# Editing a nanobody against a bacterial nucleoside 2-deoxyribosyltransferase

The surface this nanobody covers on a bacterial nucleoside 2-deoxyribosyltransferase consists of two helices and their adjoining loops, where hydrophobic side chains lie among polar and charged ones. Every structure and outcome we discuss is a prediction, and none rests on a binding measurement.

Here is the target: MAKNKVIYLSGPIMDEHLGEARAWREKAKELLRGEFKLLDPMRRKFEDHQVDSSNEIVEFDLQDIRDADIILVNYNKPSIGTSMEVFYAAHNLGKFVVAFSPFEFKDCSPWMVRYCTKILPSLESSCSYIINHFSSDIDRYE

And here is the starting nanobody: QVQLVESGGGLVQAGGSLRLSCAASGSISNIARMGWYRQAPGKQRELVAAIRKNGKTVYADSVKGRFTLSRDNAKNTVYLQMNSLKPEDTAVYYCNVLLEEAYWGQGTQVTVSS

Structure prediction before any mutation:
Amino acid sequence: MAKNKVIYLSGPIMDEHLGEARAWREKAKELLRGEFKLLDPMRRKFEDHQVDSSNEIVEFDLQDIRDADIILVNYNKPSIGTSMEVFYAAHNLGKFVVAFSPFEFKDCSPWMVRYCTKILPSLESSCSYIINHFSSDIDRYE
Amino acid sequence: QVQLVESGGGLVQAGGSLRLSCAASGSISNIARMGWYRQAPGKQRELVAAIRKNGKTVYADSVKGRFTLSRDNAKNTVYLQMNSLKPEDTAVYYCNVLLEEAYWGQGTQVTVSS
């Protein structure tokens, strides 16, 4: 029995924007759960008395990326952390990286063009692309 | 703009059947996926069945063998035939159409009594 492909949800998680960070991830889960397994880094809760949270957050996120088949990237607002995750996933691990961004392809950073498998204009179009691409391992390459 | 028209919900006894219908209209070229989700009180909305552009179908494990999704491409309509209904199938069922945006029906209540 084939296992569901695993998608890691990459994007900024900043205290002042937690609502935005959560909202798109919940939408992605709604659209993709049932066909894919989702790894959402926001699922982890760390209290102040727990070890160095910054180091643990990064190491757990990197492990999620290693465990994932597909990296779905919210690049609406570029961030250092998100860009490092894209680099690690693509350059080091050869993962399938789908990003959504409001910028036209020609206006995207050369780094994103180089390391993203696909750049699309929205979360929904990214989900559509992933579903169509992975709906049959034999029927379609793209 | 995409409009969805849902029909077919209601109350049935366990072991009974219902057929849900969802017709899509408007700017509907290039639909990637059409299908049904359901949400029971206090639970997350979950995929029940979907048909992709290439005709391939997927079903939640809990409904395999009991539910059948079919599509009439000429009418851009999907049908969910729900047989051997169980009380745990009780939920609001939402039509979903995915293209460059995700479109949701208003939901139709399905209640399966013991």

We number each chain sequentially, without an antibody numbering scheme.

Design 1. We begin in CDR3 with E100I. The binder's Glu100 only grazes the target's Ser122, Glu124 and Ser125. The design ranks worse than the start, which we keep. Ile100 cannot be placed reliably, and the faint original contacts do not explain the loss.

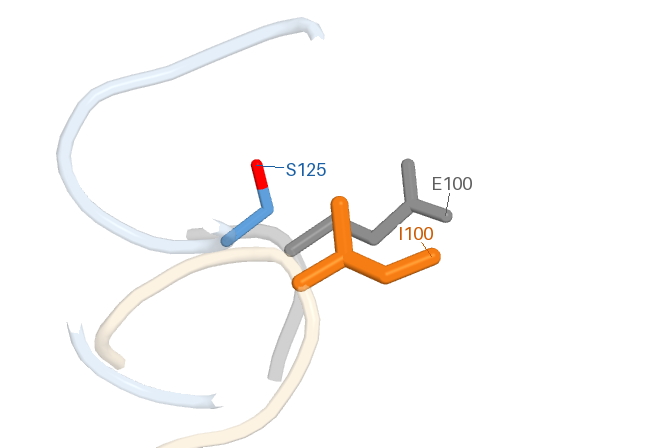
E100I beside target Ser125, with the old side chain gray, the new one orange and the target blue, as in all the close-ups. These views use one predicted model apiece and draw its polar contacts as dashes; the discussion ignores those that don't recur across predictions.

Design 2. R52N takes us to CDR2, where Arg52 forms a salt bridge with target Glu35 and rests against Ile131 and Ser135. The predicted loss is large. No dependable pose emerges, but asparagine is plausibly too small and polar to cover this patch.

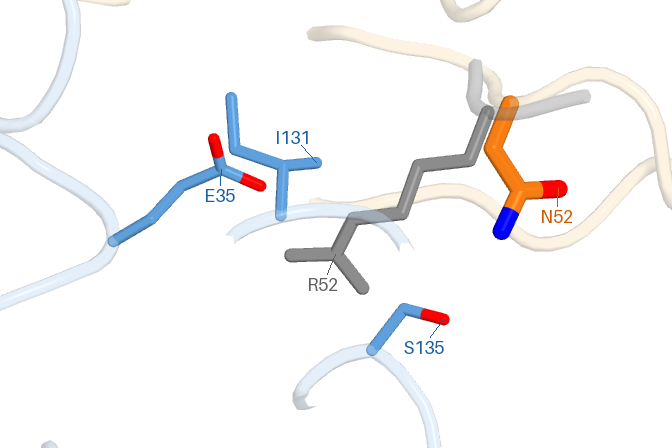
R52N laid onto the earlier pose, with target Glu35, Ile131 and Ser135.

Design 3. In CDR1 we try R33Q. The binder's Arg33 hydrogen-bonds to the backbone of target Leu31 and pairs with the charge of Glu35. This design scores far below the start. Its pose is uncertain, though we can infer that glutamine lacks the reach and hydrogen-bonding pattern of arginine.

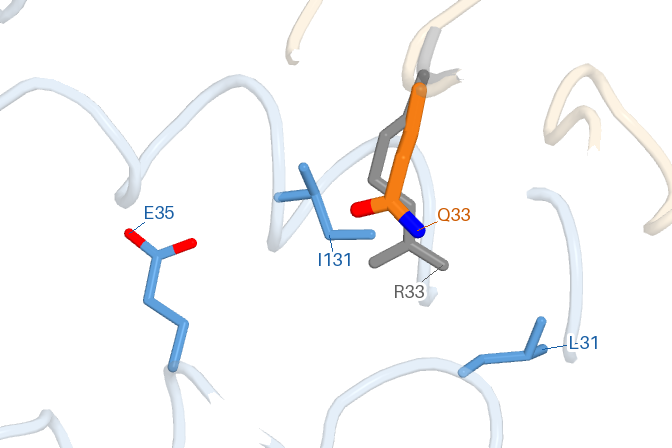
R33Q with target Leu31, Glu35 and Ile131.

Design 4. R33W puts an aromatic ring in place of that same arginine, the partner of target Leu31 and Glu35. The result ranks far worse than the start. We have no trustworthy pose, but bulk seems a poor substitute for arginine's charged tip.

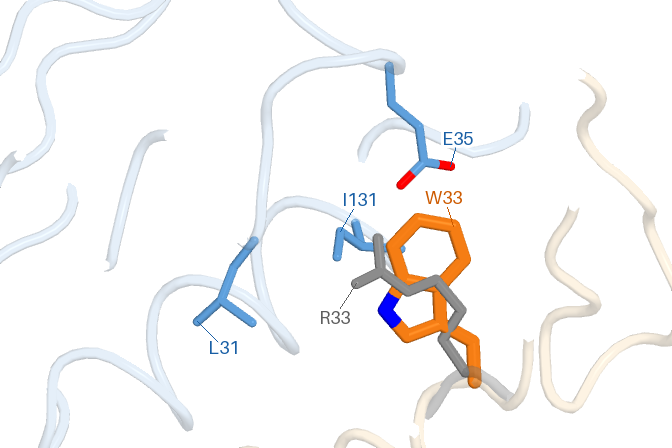
R33W laid onto the earlier pose, with target Leu31, Glu35 and Ile131.

Design 5. R52F replaces the CDR2 arginine that meets target Glu35, Ile131 and Ser135. The modelled interface improves greatly, and this becomes the best design so far. Phe52 lies against target Leu32, Arg33, Gly34, Glu35 and Ile131, and the pose shifts. The backbone of binder Asn30 now bonds to Asn132, binder Ala32 meets Ile131, and binder Arg33 reaches the backbone of Glu30 while giving up its salt bridge to Glu35. In the framework, Tyr37 loses its bond to that backbone, and Gln44 its bond to target Arg33. A broad, flat ring probably seats well enough here to outweigh those losses.

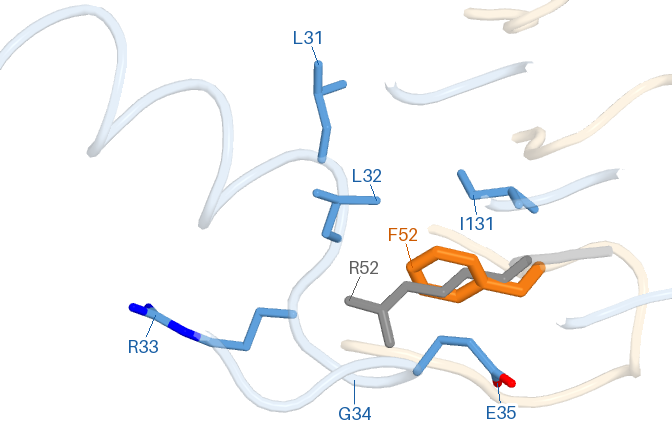
R52F with the old binder laid onto the new pose, showing target Leu31 through Glu35 and Ile131.

Design 6. Carrying Phe52 forward, we make V58N in CDR2, where Val58 just brushes target Arg33. We get a predicted gain and keep the edit. Asn58 packs against that arginine and hydrogen-bonds to its backbone. The likely advantage is an amide that can engage the loop's main chain, as valine's side chain cannot.

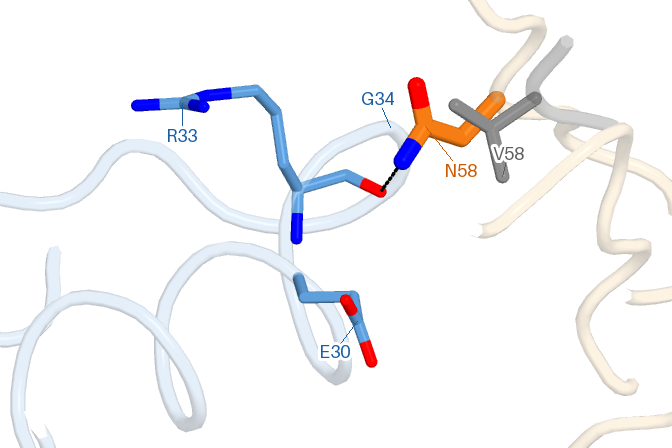
V58N with target Glu30, Arg33 and Gly34.

Design 7. Next is R33N. In the current pose, binder Arg33 bonds to the backbones of target Glu30 and Leu31 and leans on Leu31. The variant scores far below the best design so far. It has no reliable pose, and asparagine is presumably too short to reach those backbone groups.

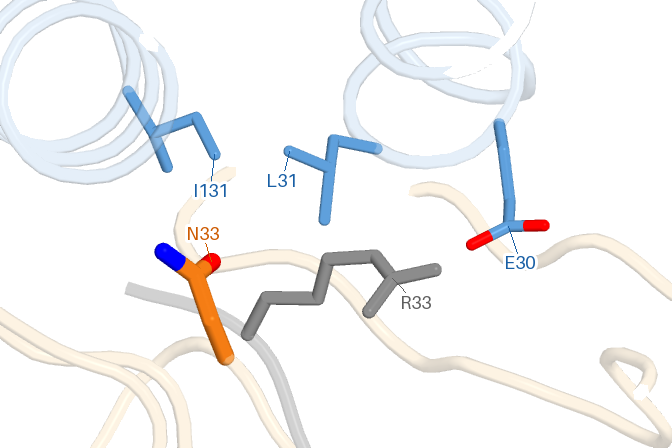
R33N laid onto the earlier pose, with target Glu30, Leu31 and Ile131.

Design 8. R33M sets a long, flexible, nonpolar chain where the arginine meets target Glu30 and Leu31. The outcome is a large predicted loss. We cannot place methionine with confidence, but its side chain donates no hydrogen bonds. Taken together, the replacements suggest that this position needs both arginine's length and its guanidinium group.

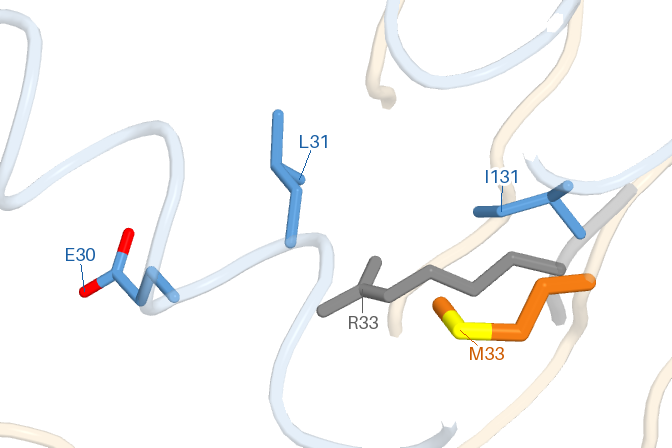
R33M with target Glu30, Leu31 and Ile131.

Design 9. With T57N we edit a CDR2 threonine that hardly reaches target Gly34. The design ranks worse, so Thr57 stays. Asn57 is just as marginal a contact, while binder Lys53 loses its packing against target Ser135. The effect may be indirect, with the branched threonine helping to shape the loop.

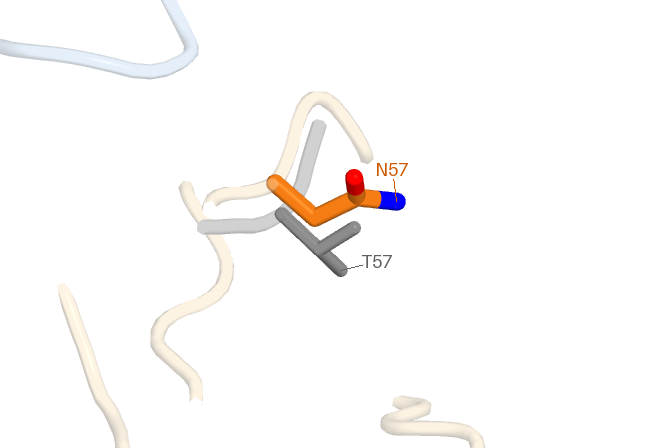
T57N, with no target residue near enough to draw.

Design 10. N54S shortens a CDR2 residue that hydrogen-bonds to target Glu35. It scores above the best design so far, and Ser54 joins Phe52 and Asn58. Serine keeps the hydrogen bond, and binder Lys56 gains a salt bridge to the same glutamate. Perhaps the smaller side chain leaves room for those charges to meet.

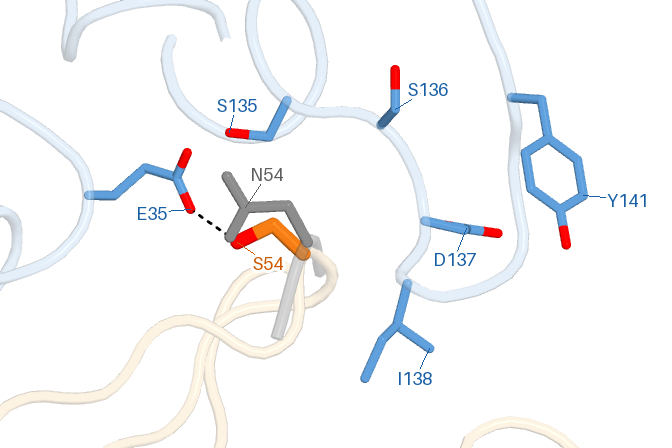
N54S with target Glu35, Ser135 through Ile138, and Tyr141.

Design 11. Now consider K56R. This CDR2 lysine hydrogen-bonds to target Asn4 and lies along Glu35, its salt-bridge partner. The ranking is essentially unchanged, and we keep lysine. Arg56 preserves those contacts, touches Gly34 and adds bonds to the backbones of target Ala2 and Glu35, but binder Lys53 loses its main-chain bond with Ile138. The gains and the loss may simply cancel.

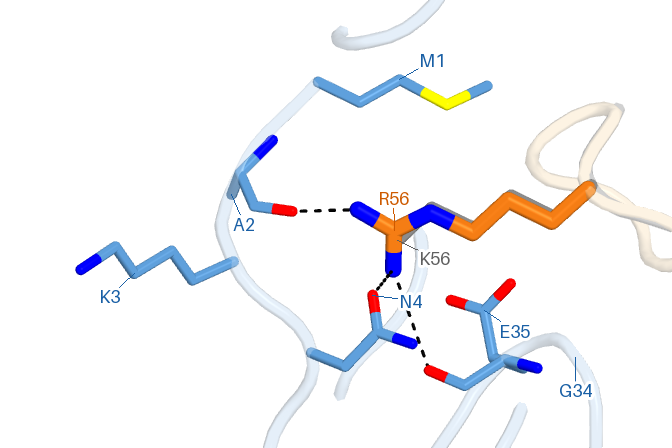
K56R with target Met1 through Asn4, Gly34 and Glu35.

Design 12. K53A is also in CDR2. Lys53 runs along target Ile131, Asn132 and Ser135, hydrogen-bonds to Asn132, forms a salt bridge with Asp137 and shares a main-chain bond with Ile138. The modelled interface deteriorates. Ala53 only skims Asn132 and Ser135, which suggests that lysine's long stem and terminal charge are useful here.

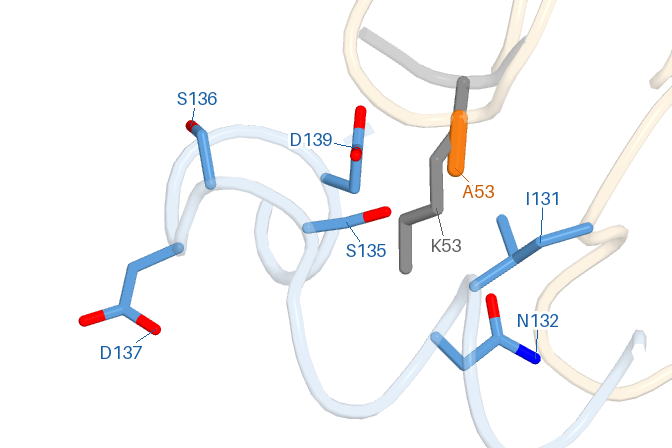
K53A with target Ile131, Asn132, Ser135, Ser136, Asp137 and Asp139.

Design 13. F52V exchanges one hydrophobic residue for another, at the CDR2 ring that now covers target Leu31 through Glu35 and Ile131. This ranks far worse than the best design so far. The pose is unresolved, but valine, like asparagine, is probably too small to span the patch.

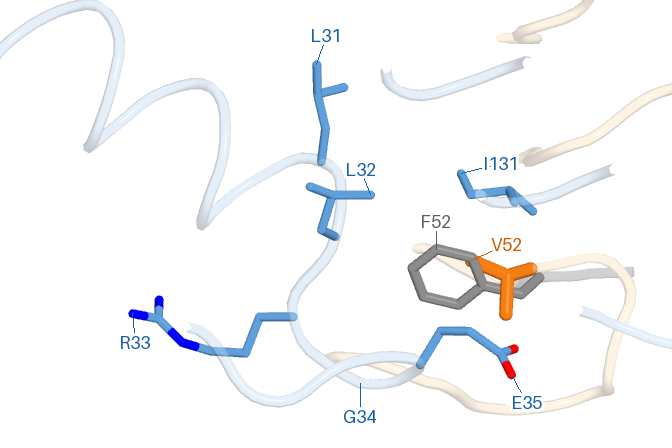
F52V laid onto the earlier pose, with target Leu31 through Glu35 and Ile131.

Design 14. Back in CDR3, L98Y changes a leucine resting on target Glu124 and Ser128. A large predicted loss follows. Tyr98 touches Leu31 and Glu124, and other binder residues lose packing: Ala32 with Ser128, Phe52 with Leu31, and Lys53 with Ile131. The larger ring seems to wedge these surfaces apart.

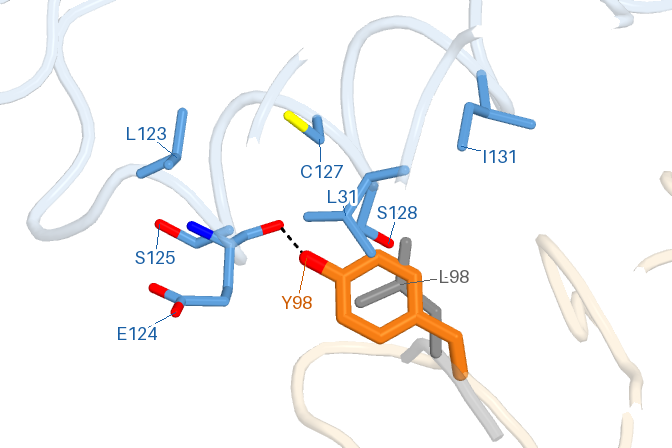
L98Y among target residues including Leu31, Glu124, Ser128 and Ile131.

Design 15. A32F enlarges the CDR1 alanine that sits against target Ser128 and Ile131. The design scores far below the best design so far. No credible pose results, and the likeliest explanation is that a ring has no room so close to the helix.

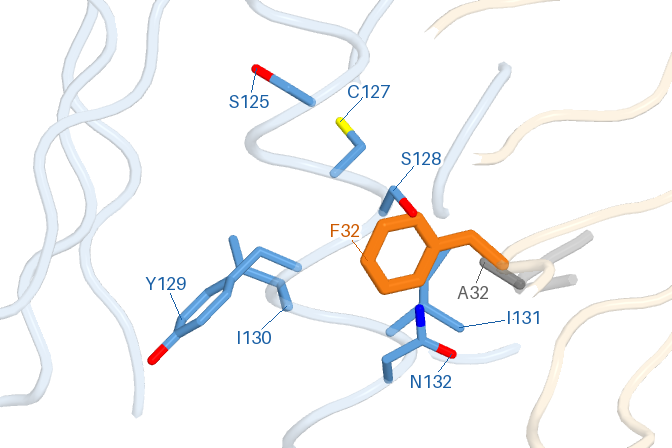
A32F laid onto the earlier pose, with target Ser125 and Cys127 through Asn132.

The best design overall is design 10, R52F+N54S+V58N, which ranks far better than the start and has a confidently predicted interface.

Its sequence is: QVQLVESGGGLVQAGGSLRLSCAASGSISNIARMGWYRQAPGKQRELVAAIFKSGKTNYADSVKGRFTLSRDNAKNTVYLQMNSLKPEDTAVYYCNVLLEEAYWGQGTQVTVSS

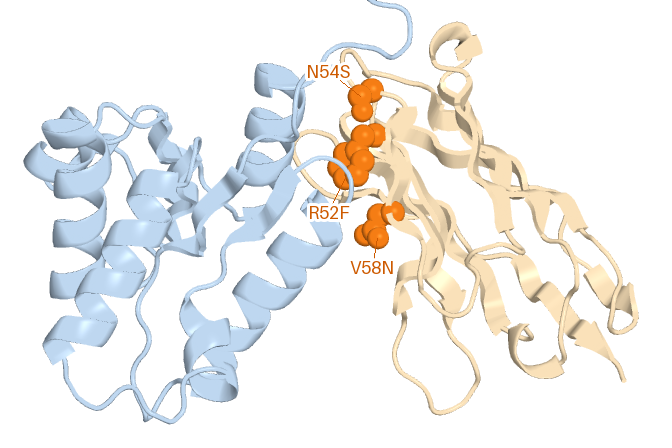
The final complex, with the target pale blue, the binder pale orange and the side chains of R52F+N54S+V58N as orange spheres.

So what does this target want from a binder? At the centre, the predictions favor an aromatic ring at binder position 52, spanning target Leu31 through Glu35 and Ile131, and arginine at position 33, bonding to the backbones of target Glu30 and Leu31. Against the helix bearing target Ser128, they favor a small residue at 32 and leucine at 98, with a backbone hydrogen bond from binder Leu99. Framework Tyr37 and Leu47 also meet target Glu30, though no edit tests them.

Around that centre, the predictions favor polar CDR2 side chains: lysine at 53 for target Asp137, serine at 54 and lysine or arginine at 56 for Glu35, and asparagine at 58 for the backbone of target Arg33. They argue against replacing binder Arg33, putting small residues at 52 or 53, or crowding 32 or 98 with rings. Even the binder's Thr57 and Glu100, which scarcely meet the target, rank better than the replacements tried, so light contact does not mean a position is free to change.